# Designing a minibinder against a bacterial VWFA domain-containing protein

The target is a bacterial protein containing a von Willebrand factor A (VWFA) domain. Its site consists mainly of two helical stretches rich in lysine and a short adjoining loop.

Target sequence: MSQIKLLQNKTSVTEMVFILDRSGSMQGLELDTINGFNELIAKQKEEPGTAFVTTVLFDHKIETITDREPLSEVKPLTREKYYVRGCTALLDAVGSTIKKINQLQKACESRPDHTIFVITTDGYENASEHYSTEKVKRMIEKRKRKNNWEFIFLGANIDAVKTAASIGIDQDHASEYRADSKGTLLNYQVLSDEVLSCVRVGASFDGSWKDDIEEDLKCRS

The 67-residue starting binder: ERVTPEQYRKYQRYKYRMGLSSLTPKQRKNFDIAYDISEEMEDNPEVEGISKDEFEERFGVSVDDLN

The binder's first helix lies against the target's Leu104 to Glu109. Its second runs past Lys99, Asn102, Gln103 and Lys106 to Lys142, Arg143 and Lys146. Every structure and outcome here is a computed prediction, and none comes from an assay. Each trial swaps one or two binder residues and is compared with the incumbent, the best design so far.

## 1. Q12L

What happens when Gln12, in the first helix, becomes leucine? The swap is far superior by the score and is carried forward. Glutamine only grazes the target's Gln103, Lys106 and Ala107, whereas leucine packs against the last two, probably because it suits alanine's methyl group and lysine's hydrocarbon stem. The binder's Arg28 and Glu39 also gain hydrogen bonds to Gln103 and Asn102, respectively.

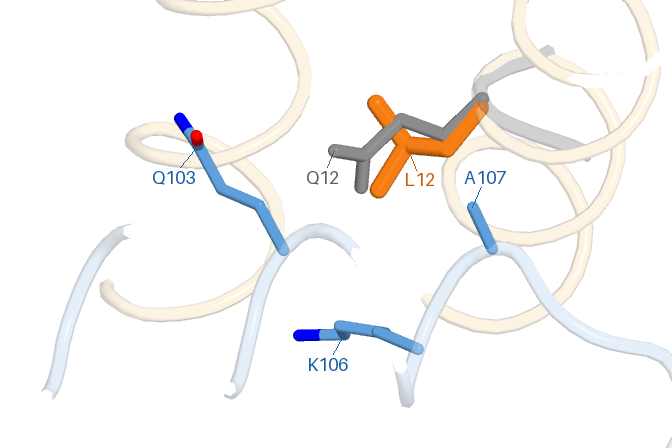
Q12L beside Gln103, Lys106 and Ala107, with the old side chain gray, the new one orange and target residues blue. Here and below, any dashes link polar atoms that lie close in one sampled model; the text follows the consensus of the predictions, so the two can differ.

## 2. R17K and F31N

How do lysine at 17 in the first helix and asparagine at 31 in the second fare? The pair is predicted to be very harmful. Lysine keeps arginine's charge but loses its salt bridge to the target's Glu109. Asparagine hardly reaches the target's Gln103, where phenylalanine packs, and Arg28's bond to that residue disappears. Either swap could be responsible.

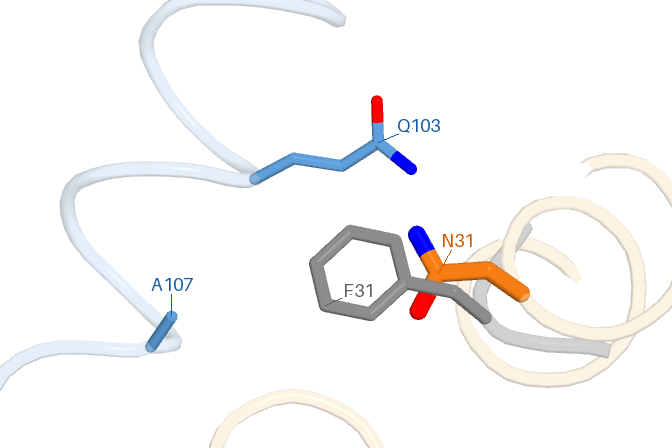
F31N with the target's Gln103 and Ala107.

## 3. Y16F and E42T

Suppose Tyr16 in the first helix loses its hydroxyl and Glu42 in the second becomes threonine? By the score, the result is far inferior. Phenylalanine preserves the packing on the target's Leu104, Ala107 and Cys108. Short, neutral threonine gives up salt bridges to Lys106 and Lys142, and the binder's Glu39 loses hydrogen bonds, making position 42 the likelier cause.

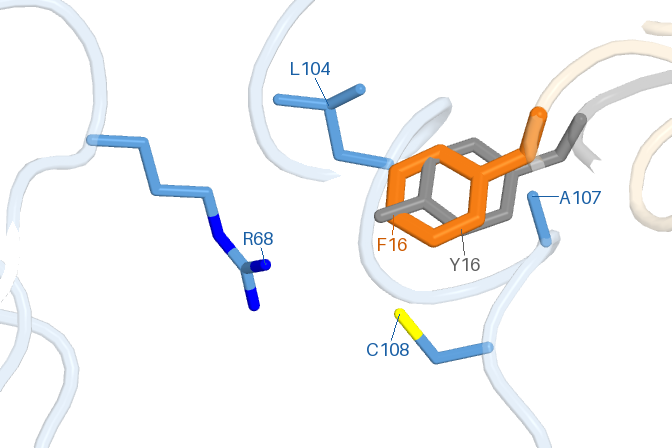
Y16F with the target's Leu104, Ala107 and Cys108.

## 4. L12F and E39Q

What about phenylalanine at 12 and glutamine at 39, in the second helix? This variant is far inferior by the score, and no reliable bound arrangement emerges. Neutral glutamine cannot reproduce Glu39's salt bridges to the target's Lys106, Lys142 and Arg143. Phenylalanine might also crowd Leu12's place against Lys106 and Ala107, but neither explanation is isolated.

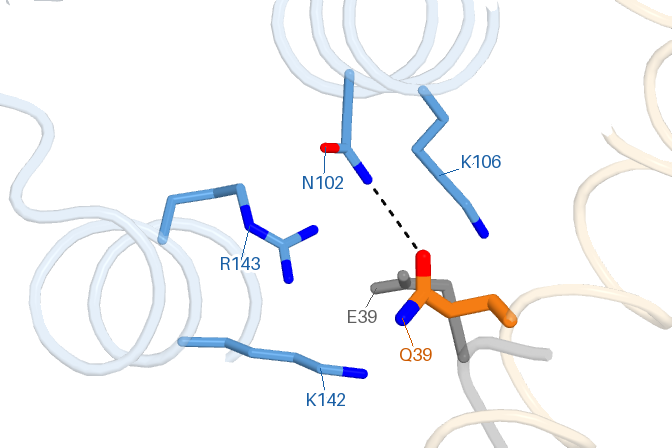
E39Q with the target's Asn102, Lys106, Lys142 and Arg143.

## 5. Y16L and E39D

How does leucine at 16 do alongside aspartate at 39? The prediction is that they are very harmful together. Aspartate still pairs with the target's Lys142 and Arg143 but, one carbon shorter than glutamate, misses Asn102 and Lys106. Leucine keeps Leu104 and Ala107 while losing Cys108. Reach may therefore matter as well as charge.

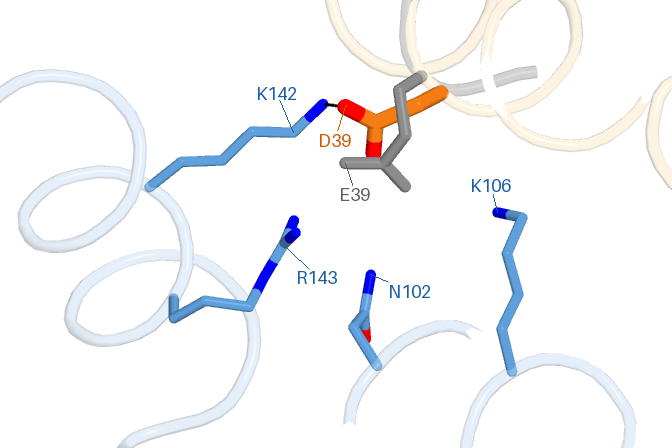
E39D with the target's Asn102, Lys106, Lys142 and Arg143.

## 6. R9Q and F31Y

What if Arg9 in the first helix becomes glutamine and Phe31 becomes tyrosine? The design is inferior by the score. Both new residues keep their packing, on the target's Lys106 and Gln103 respectively. However, Arg9's hydrogen bond to the Cys108 backbone goes, and Leu12 slips off Ala107. A new bond from Arg13 to the Ala107 backbone apparently does not compensate.

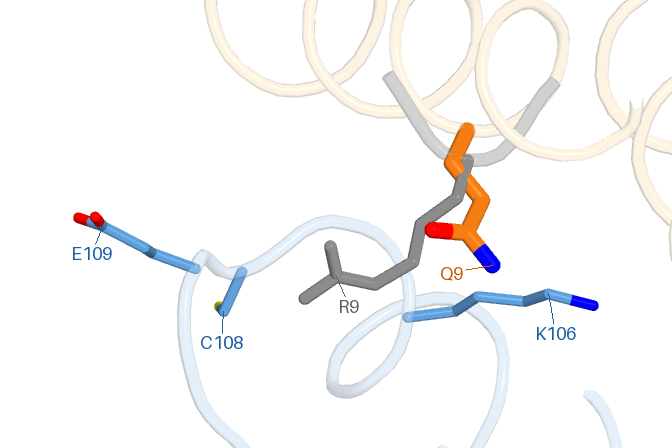
R9Q with the target's Lys106, Cys108 and Glu109.

## 7. Y16L and D43S

What does leucine at 16 do with serine at 43, in the second helix? The combination is predicted to be harmful. Serine replaces aspartate's salt bridge and packing on the target's Lys142 with a hydrogen bond. Leu16 again misses Cys108, and Leu12 loses Ala107. The setback is smaller than in trial 5, suggesting that E39D costs more than D43S.

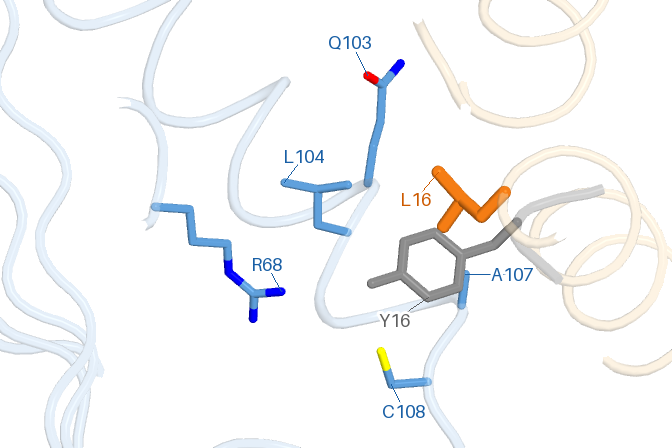
Y16L with the target's Leu104, Ala107 and Cys108.

## 8. R9I and R13K

What follows when the first helix trades two arginines for isoleucine and lysine? Superior by the score, this pair joins the incumbent. Ile9 packs on the target's Lys106 without arginine's bond to the Cys108 backbone, and Lys13 keeps Ala107 but leaves Glu109. Those losses do not explain the gain, though a nonpolar residue may suit Lys106's stem better than another positive charge.

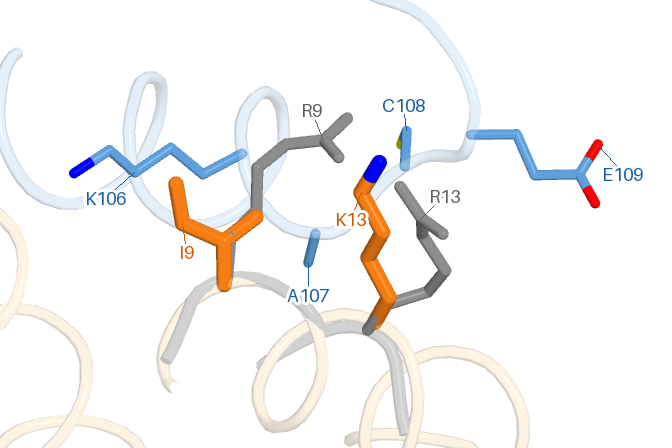
R9I and R13K with the target's Lys106, Ala107, Cys108 and Glu109.

## 9. Y16K and D36V

How do lysine at 16 and valine at 36, in the second helix, compare? They are predicted to be harmful. Lysine retains only the target's Ala107 from tyrosine's contacts, and nonpolar valine forfeits aspartate's salt bridge to Lys99. Elsewhere, the binder's Arg17 regains a salt bridge to Glu109, while Glu42 loses one to Lys146.

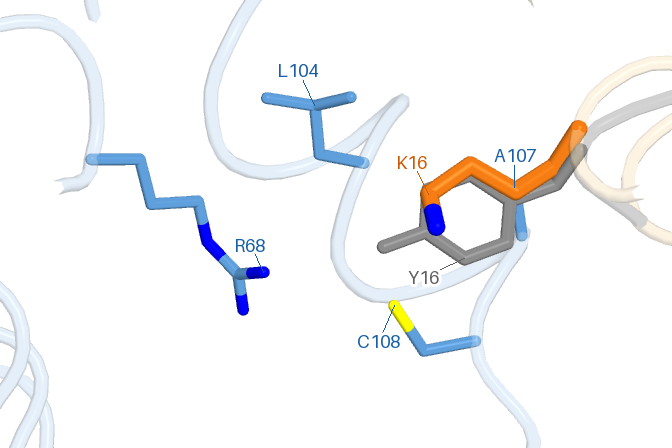
Y16K with the target's Leu104, Ala107 and Cys108.

## 10. Y16K and E56K

And if Y16K comes with lysine at 56, in the third helix? The pair is predicted to be harmless, scoring about level, so the incumbent stays. Lys16 packs on the target's Ala107 and Cys108, though not Leu104, and Glu42 again loses Lys146. Neither residue at 56 steadily touches the target. This points toward D36V as the problem in trial 9, without proving it.

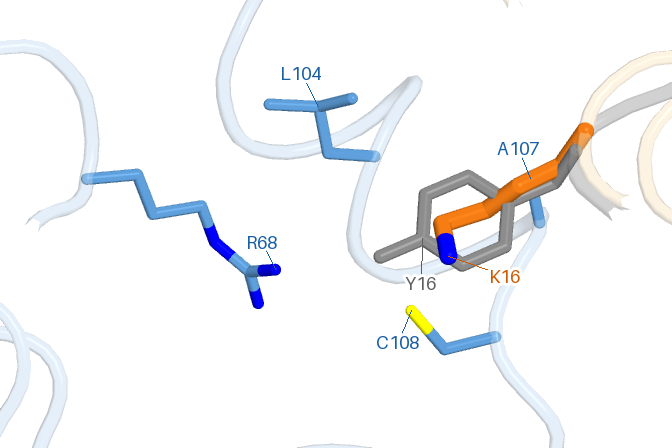
Y16K, from the variant with E56K, beside the target's Leu104, Ala107 and Cys108.

## 11. K13Q

What does glutamine do in place of Lys13? The score finds it neither superior nor inferior, and lysine is kept. Both side chains pack on the target's Ala107, and with glutamine the binder's Arg17 bridges to Glu109. Position 13 seems to need no positive charge.

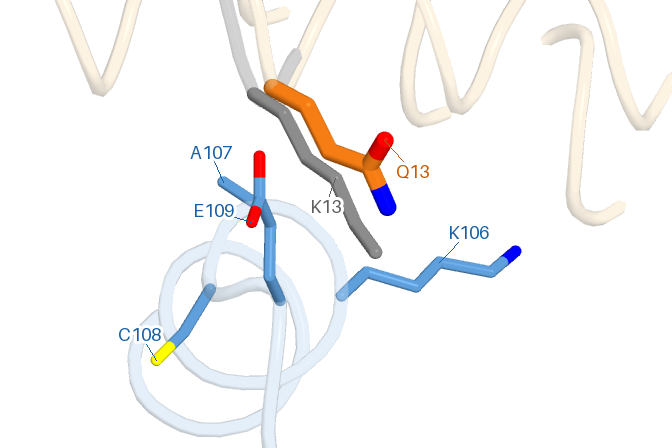
K13Q with the target's Lys106, Ala107, Cys108 and Glu109.

## 12. K15M and I37M

What comes of methionines at 15 in the first helix and 37 in the second? They are predicted to be helpful and are carried forward. Neither position has a steady target contact before or after, so the contacts offer no explanation. An effect on the binder's own packing is possible.

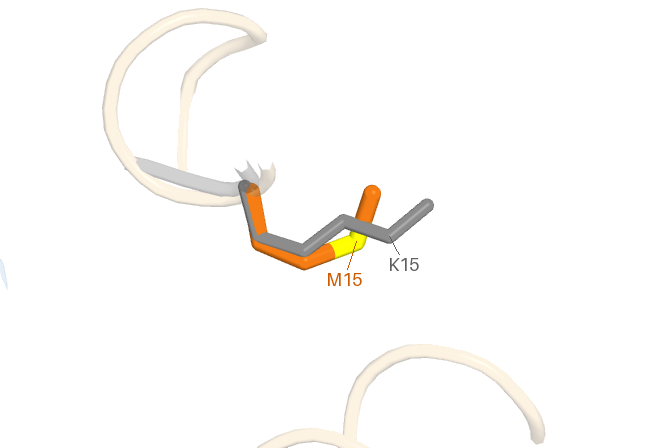
K15M, with no target residue close enough to be drawn.

## 13. Y35Q

What if Tyr35, in the second helix, becomes glutamine? This single swap is predicted to be very harmful. Tyrosine packs across the target's Lys99, Asn102, Gln103 and Lys106 and hydrogen-bonds to Asn102. Glutamine bonds to Gln103 and the Lys99 backbone but packs only on Gln103. The new polar contacts appear unable to replace a broad aromatic surface.

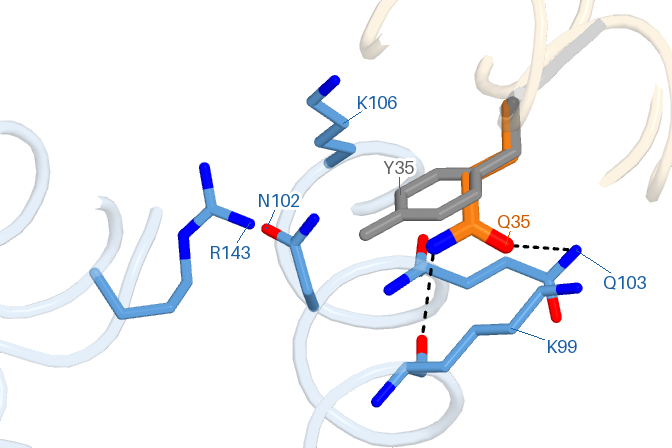
Y35Q with the target's Lys99, Asn102, Gln103 and Lys106.

## 14. Y16V and D43Q

Where do valine at 16 and glutamine at 43 leave the design? It comes out inferior by the score. The incumbent's Tyr16 covers the target's Ala107 and Cys108, while the smaller valine reaches only Ala107. Glutamine merely brushes Lys142, giving up aspartate's salt bridge. Both losses may contribute.

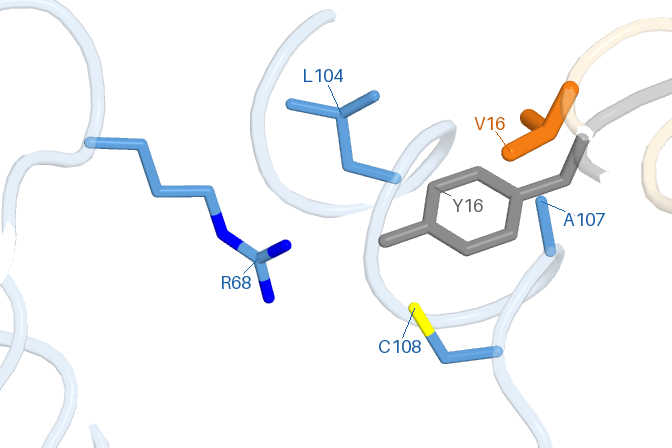
Y16V with the target's Leu104, Ala107 and Cys108.

## 15. D36E

What does lengthening Asp36 to glutamate change? The swap is predicted to be harmless but brings no clear gain, so aspartate stays. Either acid forms the salt bridge to the target's Lys99, suggesting that this flexible lysine accommodates both lengths.

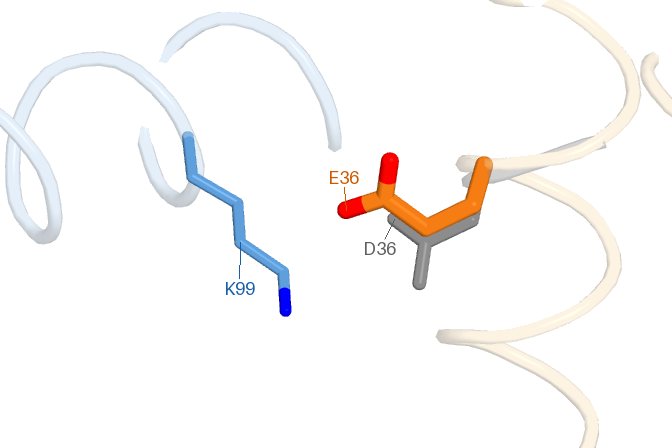
D36E with the target's Lys99.

## 16. F31Q and E42K

How does the second helix fare with glutamine at 31 and lysine at 42? The score places it far inferior, and the model finds no dependable way to dock it. The ring that packs on the target's Gln103 is gone, and a positive charge replaces the acid paired with Lys106 and Lys142. Repulsion is plausible, although the two effects cannot be separated.

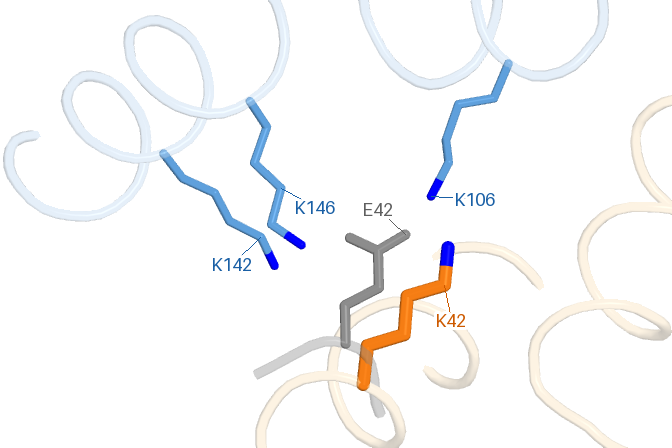
E42K with the target's Lys106, Lys142 and Lys146.

## 17. E39Q and E42A

What happens when Glu39 becomes glutamine and Glu42 becomes alanine? Together they are predicted to be very harmful, leaving the binder's placement uncertain. In the incumbent, both acids pair with the target's Lys106 and Lys142, and Glu39 also with Arg143. Removing both charges probably leaves this basic cluster without its main partners.

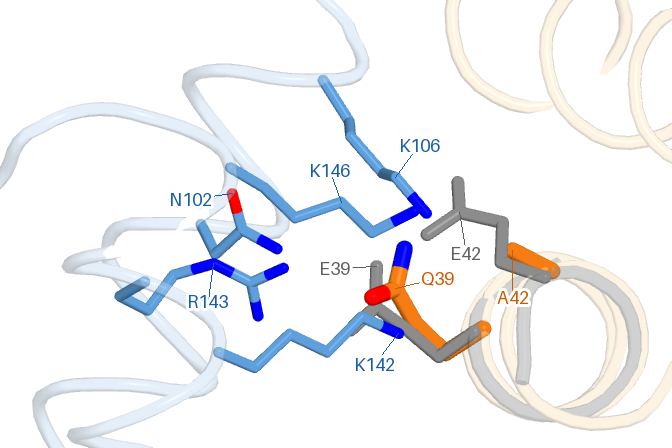
E39Q and E42A, laid onto the earlier design's pose, with the target's Asn102, Lys106, Lys142, Arg143 and Lys146.

## What this target wants

The best design comes from trial 12 and carries R9I, Q12L, R13K, K15M and I37M. It is far superior to the start by the score, with a confidently predicted interface.

Its sequence: ERVTPEQYIKYLKYMYRMGLSSLTPKQRKNFDIAYDMSEEMEDNPEVEGISKDEFEERFGVSVDDLN

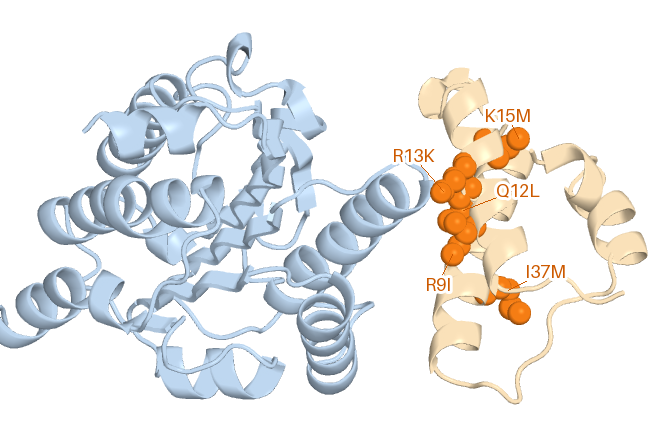
The final complex, with the target pale blue, the binder pale orange and side chains that differ from the start as orange spheres.

The predictions favor an acidic second helix facing the target's basic residues. Glutamates at 39 and 42 engage the cluster around Lys106 and Lys142, Asp43 also pairs with Lys142, and either acid at 36 serves Lys99. Tyr35 supplies broad aromatic packing, while the binder's Phe31, Arg28 and Asp32 surround the target's Gln103.

On the first helix, they favor nonpolar contact with the target's Lys106 and Ala107, most clearly from Leu12, with Ile9 alongside. Position 13 accepts lysine or glutamine, and position 16 seems best served by a side chain that reaches Cys108. The methionines at 15 and 37 help as a pair, for reasons that remain unclear.

The predictions argue against trading Tyr35's ring for a smaller polar group. They also discourage removing or reversing the interface's negative charges, shortening Glu39 and replacing Phe31, although that evidence comes from paired swaps.